# Designing a minibinder against a HicB-like antitoxin

The target is the HicB-like antitoxin of toxin-antitoxin system domain-containing protein from Lacticaseibacillus nasuensis.

Target sequence: MQVWIYPMIFTTQSDEDGQLETVSSPDWPGLVTAGRTRTAALAQTIDALATRIDAAGEAPAPGDPSHWALAANQQLVNVPVDMQAWHPATVPPDQTAQTTVQVTVPAYLTAQAAAFHIDLSMIMTHALQRFFD

Starting binder: RKRAEIIEQLKEDMALNYEVMRELKGEVDEESFRRIFEAMLESYKGLTEEEKEELRRVFKELYEELSQ

Co-folded model of the target and the binder:
Amino acid sequence: MQVWIYPMIFTTQSDEDGQLETVSSPDWPGLVTAGRTRTAALAQTIDALATRIDAAGEAPAPGDPSHWALAANQQLVNVPVDMQAWHPATVPPDQTAQTTVQVTVPAYLTAQAAAFHIDLSMIMTHALQRFFD
Amino acid sequence: RKRAEIIEQLKEDMALNYEVMRELKGEVDEESFRRIFEAMLESYKGLTEEEKEELRRVFKELYEELSQ
């Protein structure tokens, strides 16, 4: 029953709608999360890490971030993942099903998302979850 | 040595995680918060076992400060 601690890079930027926090790591290629607050970004990161650990059936050893080059708008945050407390959606089967939808958004936002390696599916899922809470 | 920096990092990380738990569940369970705290203590290199025990003694104060 172990909580895994992973160093992650939080990048703070502003866009036309305010503060944007994105989270990435050299140890987790392709993993990018985001939130309008550091708290929202952390919650997304915990879920993304736990999801990958669950799918892989094992938790990888944390890397050593001491040699990571951090820009002035970046901060190292040690992210705790408690697999015992984390539960994938255990709701009725159709709540765990995924579908692809097409949406139209301002082009500058998709360009910013691409530049910061933001996972649009995770952003949209989080926004919908918050709407229905 | 950079002990003060490690302690500051611990407090910042714990404060951020406290807010995540509060936003997701409406409250922060002390036992769950302690489990995260213990894992963080064990993850930081450069702390002796004596230093970790000292930090454990102040865990309750940290939890109470964040819960206000």
């Amino acid at each position: 029953m172990q909580v895994w601690i992973y160093p992650m890079i939080f990048t703070t930027q502003s866009d036309e709608d305010g503060q944007l926090e994105t989270v990435s790591s050299p140890d987790w290629p392709g993993l990018v999360t985001a939130g309008r607050t550091r708290t929202a970004a952390l919650a997304q990161t915990i879920d993304a890490l736990a999801t990958r650990i669950d799918a892989a059936g094992e938790a990888p050893a944390p890397g050593d971030p001491s040699h990571w080059a951090l820009a002035a708008n970046q901060q190292l945050v040690n992210v705790p993942v408690d697999m015992q407390a984390w539960h994938p959606a255990t709701v009725p089967p159709d709540q765990t099903a995924q579908t692809t939808v097409q949406v139209t958004v301002p082009a500058y936002l998709t360009a910013q998302a691409a530049a910061f390696h933001i996972d649009l599916s995770m952003i949209m899922t989080h926004a919908l979850q918050r709407f229905f809470d | 040595r950079k002990r003060a920096e490690i302690i500051e990092q611990l407090k910042e990380d714990m404060a951020l995680n406290y807010e995540v738990m509060r936003e997701l569940k409406g409250e922060v369970d002390e036992e769950s918060f302690r489990r995260i705290f213990e894992a963080m203590l064990e993850s930081y290199k450069g702390l002796t076992e004596e230093e970790k025990e000292e930090l454990r003694r102040v865990f309750k104060e940290l939890y109470e400060e964040l819960s206000q």

None of these binders has been made or tested, and all structures and binding effects are computed predictions.

## Step 1: Position 19

Changing binder glutamate 19 to arginine leaves predicted binding about the same. Both side chains, on the binder's first helix, only graze target Thr39. Such a marginal contact seems indifferent to the reversal of charge, and the starting design remains the running best.

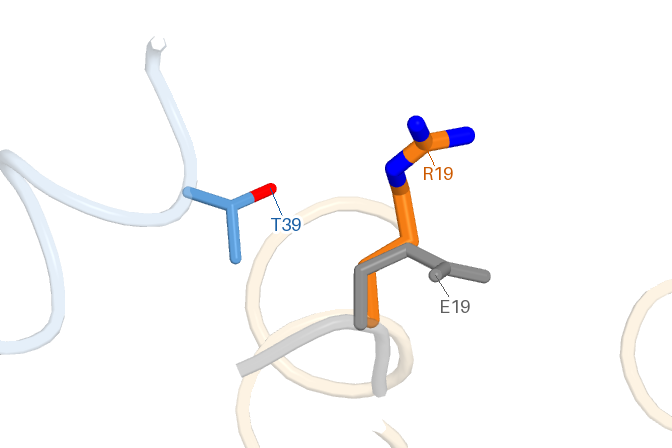
Glutamate 19 to arginine beside target Thr39, with the old side chain in gray, the new one in orange and target residues in blue. The close-ups each come from a single predicted structure, whose polar contacts are dashed; a bond that most other predictions lack is treated as absent in the text.

## Step 2: Position 39

With binder alanine 39 changed to glutamine, predicted binding is essentially unchanged. Like alanine, glutamine reaches from the second helix to Val3 and Ile5 on a target strand. Binder Asp13 also gains a hydrogen bond to the backbone of target Asn78, but with no net benefit, so alanine stays.

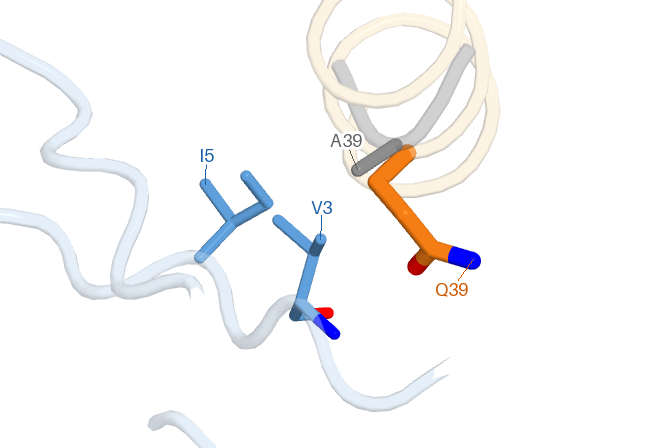
Alanine 39 to glutamine, with target Val3 and Ile5.

## Step 3: Position 39

The replacement of binder alanine 39 to leucine gives a poorer predicted binder. Leucine might seem a natural partner for hydrophobic target Val3 and Ile5, yet the binder no longer has a reliable placement. Since glutamine fits, the trouble may be shape: leucine's branched bulk is harder to accommodate than a slender, flexible chain.

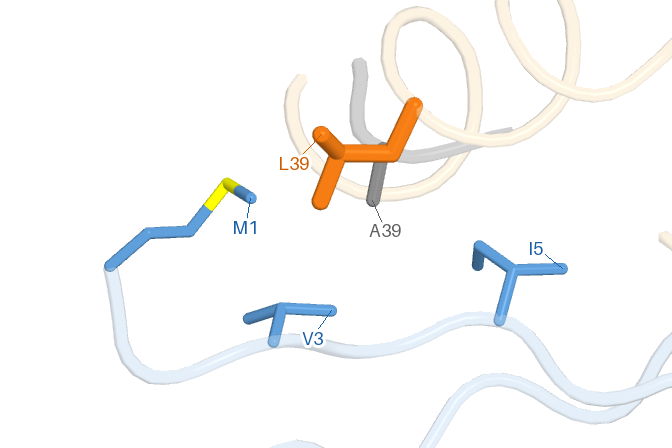
Alanine 39 to leucine, with target Met1, Val3 and Ile5.

## Step 4: Positions 13 and 39

Two replacements, binder aspartate 13 to asparagine and alanine 39 to phenylalanine, give a design predicted to bind far more weakly. In the running best, Asp13 lies lightly against target Val77 and Asn78, and Ala39 against target Val3 and Ile5. The variant's position on the target is uncertain. A rigid ring could crowd the site as leucine may have, but the lost charge at position 13 could also matter.

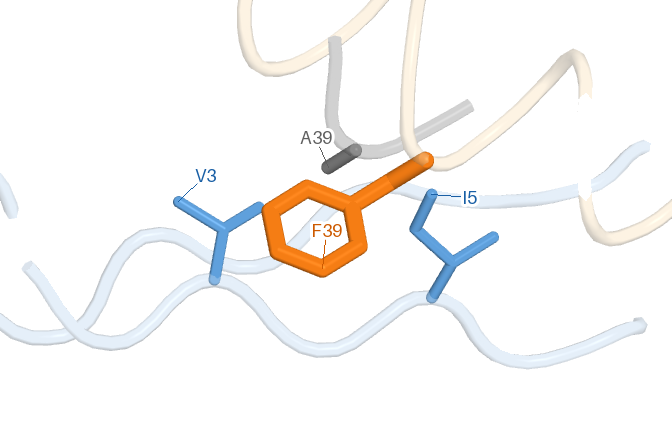
Alanine 39 to phenylalanine, with target Val3 and Ile5.

## Step 5: Position 32

Changing binder serine 32 to glutamine makes a far better predicted binder. Serine, on the second helix, has no lasting contact with the target, whereas the longer glutamine reaches Ala85 in a target loop. Binder Asp13 also gains a hydrogen bond to the target's Asn78 backbone. That bond brought no net gain in step 2, so the added reach probably contributes. This design becomes the running best.

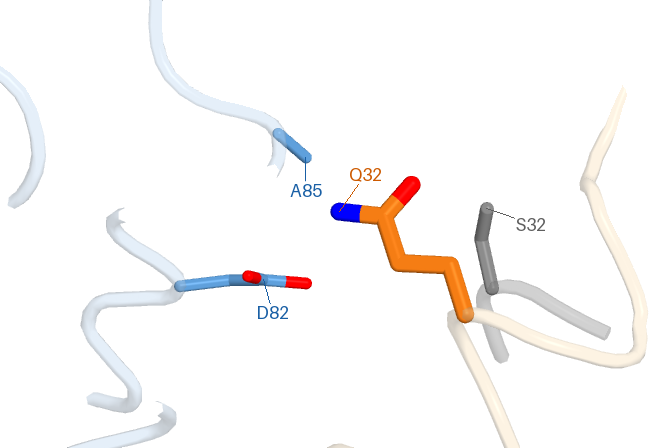
Serine 32 to glutamine, with target Asp82 and Ala85.

## Step 6: Position 35

The binder is predicted to bind more weakly after the replacement of its arginine 35 to glutamate. Arginine, on the second helix, forms a salt bridge with target Asp82. Glutamate loses it and rests against target Met1 instead. Trading a charge attraction for like charges is the likely cost, and Arg35 is retained.

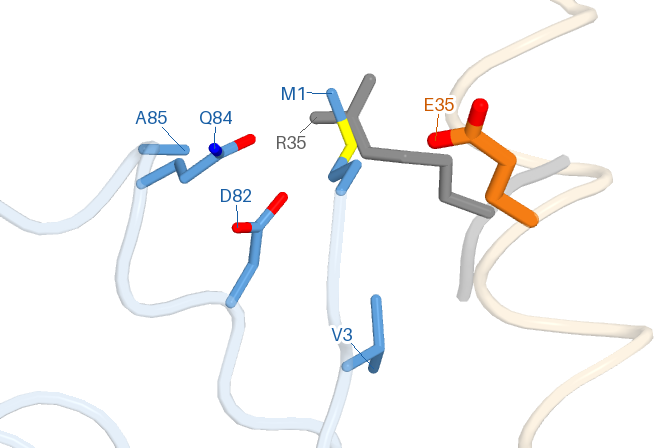
Arginine 35 to glutamate, with target Met1, Val3, Asp82, Gln84 and Ala85.

## Step 7: Positions 23 and 32

Together, binder glutamate 23 to lysine and glutamine 32 to leucine yield a poorer predicted binder. Glu23, on the first helix, accepts a hydrogen bond from target Thr39. Lysine touches Thr39 and target Phe131 but lacks that bond. Leu32 gives up target Ala85 for target Asp82, whose charge it cannot satisfy. Either change could be responsible, and neither is kept.

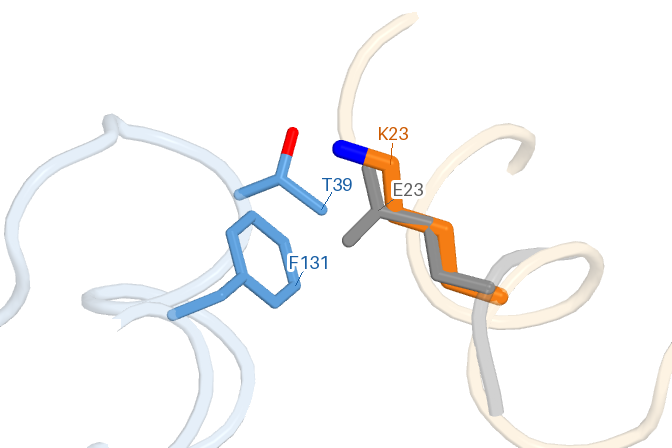
Glutamate 23 to lysine, with target Thr39 and Phe131.

## Step 8: Position 40

Predicted binding holds roughly steady when binder methionine 40 is changed to phenylalanine. The ring covers the same target residues from the second helix, Ile5, Asn78 and Pro80, so this patch seems to accept either large hydrophobic group. Binder Gln9 and Asp13 lose their hydrogen bonds to target Leu76 and Asn78, and the contacts do not explain why this costs so little. Met40 stays.

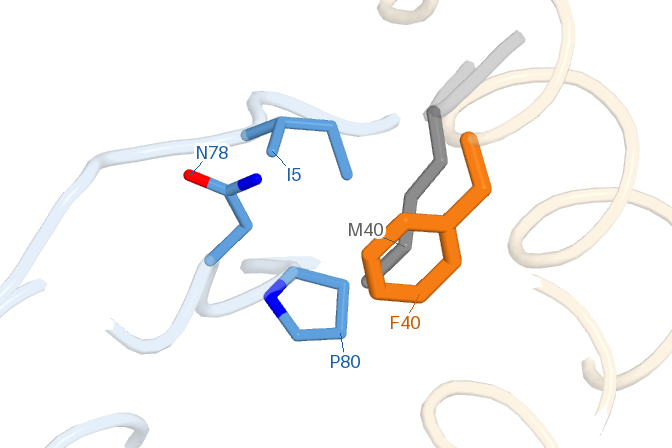
Methionine 40 to phenylalanine, with target Ile5, Asn78 and Pro80.

## Step 9: Positions 23 and 32

A design carrying binder glutamate 23 to aspartate and glutamine 32 to alanine is predicted to bind more weakly. Both side chains become shorter. Asp23 keeps its charge but only brushes target Thr39, and Ala32 no longer reaches target Ala85. Binder Glu19 picks up a hydrogen bond to Thr39, apparently without compensating. Length may matter at either site or both, and the pair is dropped.

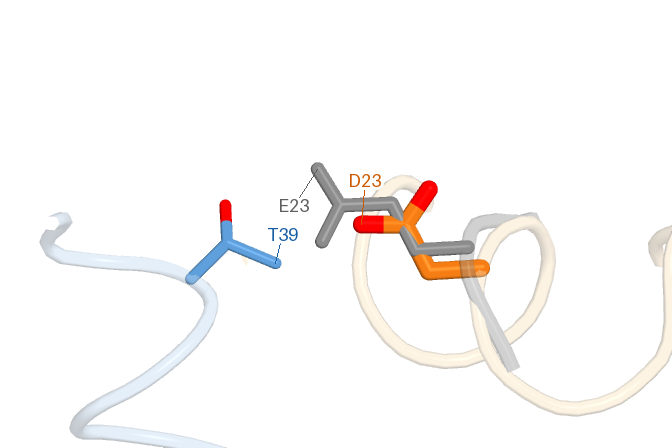
Glutamate 23 to aspartate, with target Thr39.

## Step 10: Position 9

Binder glutamine 9 to valine produces a poorer predicted binder. Glutamine, on the first helix, hydrogen bonds to the backbone of target Leu76. Valine has no polar group for this and just skims target Asn78. Binder Asp13 also loses its bond to the Asn78 backbone, and binder Met40 its contact with that residue, suggesting that Gln9 helps seat its neighbors.

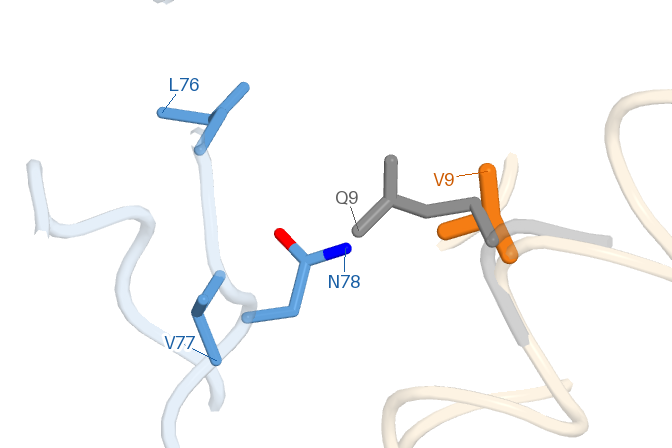
Glutamine 9 to valine, with target Leu76, Val77 and Asn78.

## Step 11: Positions 19 and 35

With binder glutamate 19 to leucine and arginine 35 to phenylalanine, the design is predicted to bind much more weakly. Glu19 had leaned on target Thr39 and Arg35 had paired with target Asp82, but the variant cannot be placed with confidence. Step 6 makes the missing salt bridge a plausible cause, although a contribution from leucine cannot be excluded.

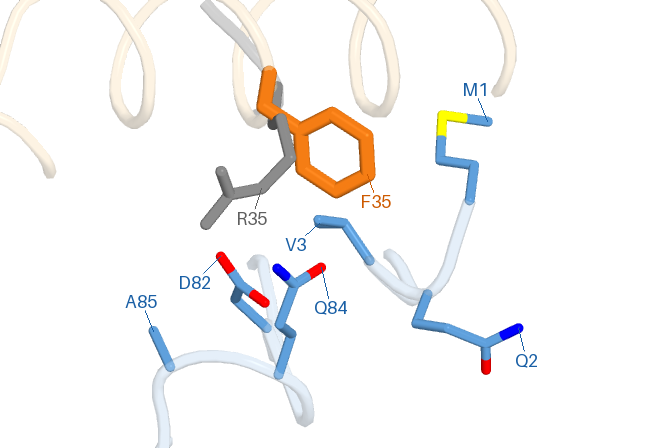
Arginine 35 to phenylalanine, with the variant laid onto the earlier design's pose near target Met1, Gln2, Val3, Asp82, Gln84 and Ala85.

## Step 12: Position 13

A far poorer predicted binder results from binder aspartate 13 to serine. In the running best, this first-helix aspartate lies against target Asn78 and hydrogen bonds to both its backbone and its side chain. Serine is shorter and uncharged, and scarcely reaches it. Binder Gln9 loses its bond to target Leu76 too, so Asp13 probably anchors a polar network along this strand.

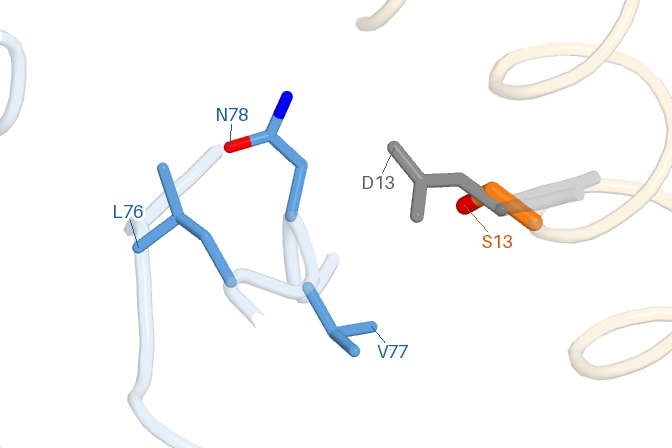
Aspartate 13 to serine, with target Leu76, Val77 and Asn78.

## Step 13: Position 20

After the replacement of binder valine 20 to alanine, the design is predicted to bind more tightly. Valine, on the first helix, meets Thr39, Leu42 and Ala43 on a target helix. Alanine keeps only Thr39, while binder Asn17 now reaches Leu42. The smaller side chain may let the helices settle together more comfortably, and alanine also favors helix formation more than valine does. This is the new running best.

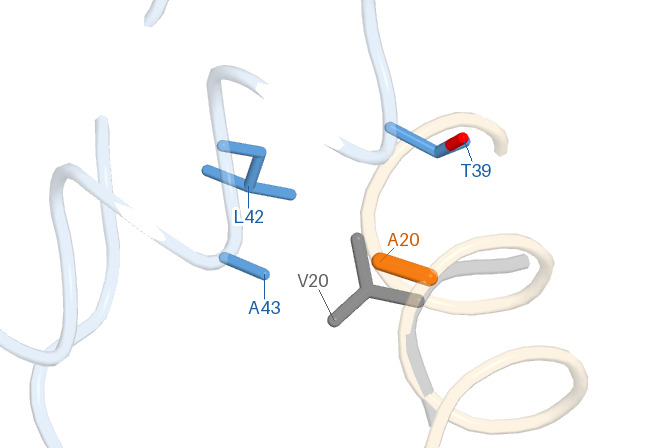
Valine 20 to alanine, with target Thr39, Leu42 and Ala43.

## Step 14: Position 17

Changing binder asparagine 17 to isoleucine gives a design predicted to bind far more weakly. Asparagine touches target Leu42 and Pro80, while isoleucine keeps only Pro80. Further along the binder, Ala20 and Leu24 gain contact with target Ala43, and Lys25 bonds to the target's Ala85 backbone. However, binder Gln9, Glu12 and Asp13 lose hydrogen bonds to target Leu76, Gln75 and Asn78, respectively. The branched side chain may tilt the first helix away from that strand.

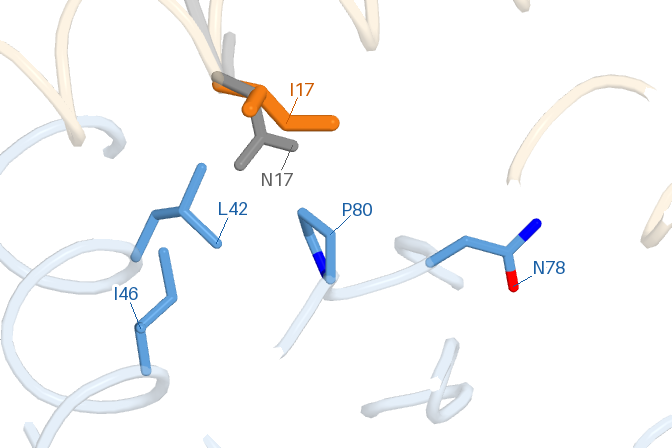
Asparagine 17 to isoleucine, with target Leu42, Ile46, Asn78 and Pro80.

## Step 15: Position 9

The replacement of binder glutamine 9 to arginine makes a poorer predicted binder. Arginine can donate hydrogen bonds, yet it loses the one to the target's Leu76 backbone and only glances off Leu76 and Asn78. Binder Asp13 sits less snugly against Asn78, although binder Gln32 renews its contact with target Ala85. Taken with valine, this suggests the site needs glutamine's particular length and amide geometry.

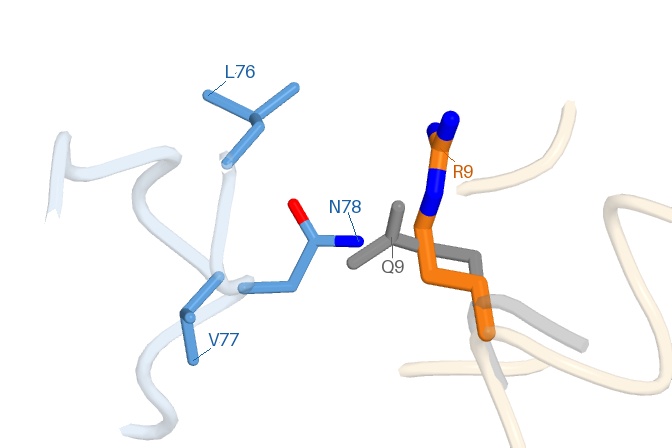
Glutamine 9 to arginine, with target Leu76, Val77 and Asn78.

## Step 16: Positions 1 and 60

Binder arginine 1 to proline and lysine 60 to glutamate together make a better predicted binder. Neither position, at the amino terminus and in the third helix, holds a contact with the target before or after, so contacts do not explain the gain. The pair makes the binder more negative and might affect its fold, but the individual effects are unknown. Both replacements enter the running best.

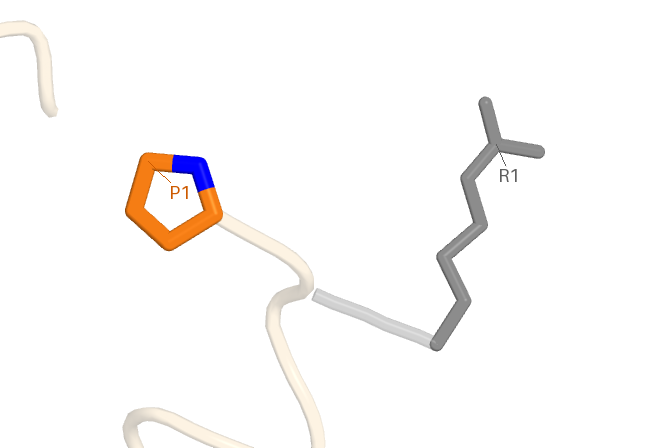
Arginine 1 to proline, with the old binder laid onto the new pose and no target residue close enough to draw.

## Step 17: Position 55

With binder leucine 55 changed to threonine, the design is predicted to bind more weakly. Neither side chain engages the target from this third-helix position, and binder Tyr44 even gains a hydrogen bond to target Asn78. The cause may lie within the binder, since threonine is more polar and less favorable in a helix. Leu55 is retained.

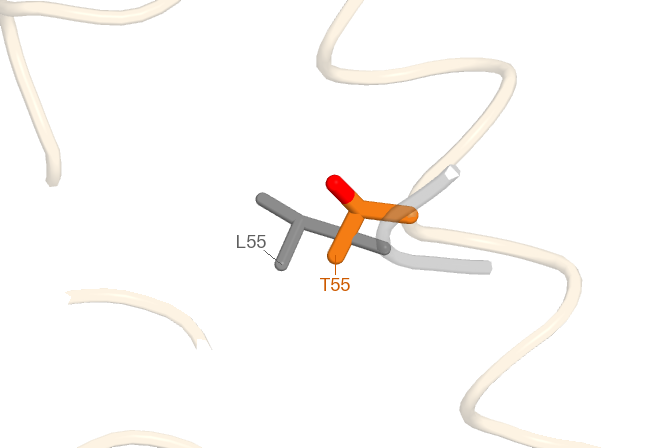
Leucine 55 to threonine, with no target residue close enough to draw.

## Step 18: Position 12

Binder glutamate 12 to glutamine makes no clear difference to predicted binding. Both side chains hydrogen bond from the first helix to target Gln75. That partner is neutral, so an amide can apparently serve as well as a carboxylate. The running best keeps Glu12.

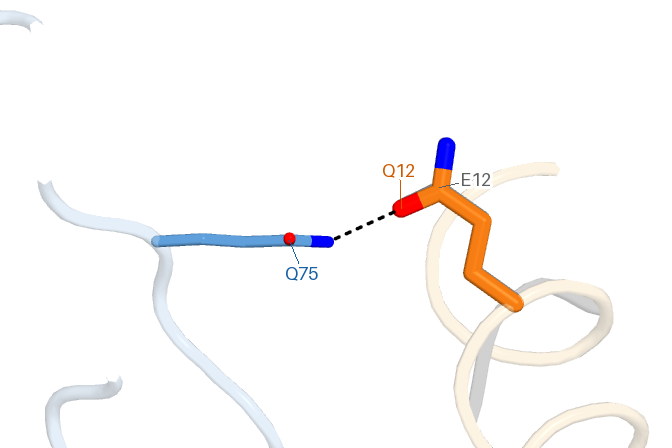
Glutamate 12 to glutamine, with target Gln75.

## The final design

The overall best is the design from step 16, carrying arginine 1 to proline, valine 20 to alanine, serine 32 to glutamine and lysine 60 to glutamate. It is predicted to bind far more tightly than the starting binder, and its interface is modelled with confidence.

Final binder: PKRAEIIEQLKEDMALNYEAMRELKGEVDEEQFRRIFEAMLESYKGLTEEEKEELRRVFEELYEELSQ

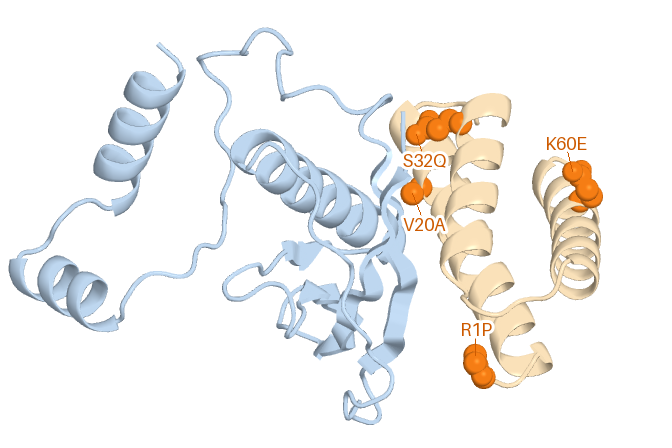
The whole final complex, with the target in pale blue, the binder in pale orange and side chains that differ from the start as orange spheres.

## What this target wants from a binder

Along the target strand from Gln75 to Asn78, the predictions favor precisely placed polar groups: binder Gln9 for the Leu76 backbone, Asp13 for Asn78, and glutamate or glutamine at position 12 for Gln75. Against the target helix, they favor a small Ala20 and retaining Asn17. Binder Glu23 bonds to target Thr39 and seems worth keeping, though it was never changed alone. Binder Leu16 and Leu24 add hydrophobic contact here but were not varied.

On the binder's second helix, the predictions favor a positive Arg35 opposite target Asp82 and Gln32 reaching toward target Ala85. Position 39 accepts alanine or glutamine against target Val3 and Ile5, and position 40 accepts methionine or phenylalanine over target Ile5, Asn78 and Pro80. Away from the interface, the binder does best with Leu55 and with Pro1 and Glu60 as a pair.

The predictions disfavor branched hydrophobic residues at binder positions 9, 17 and 39, arginine at 9, serine at 13 and a negative charge at 35. Overall, they favor side chains that fit closely and preserve the polar contacts over added hydrophobic bulk.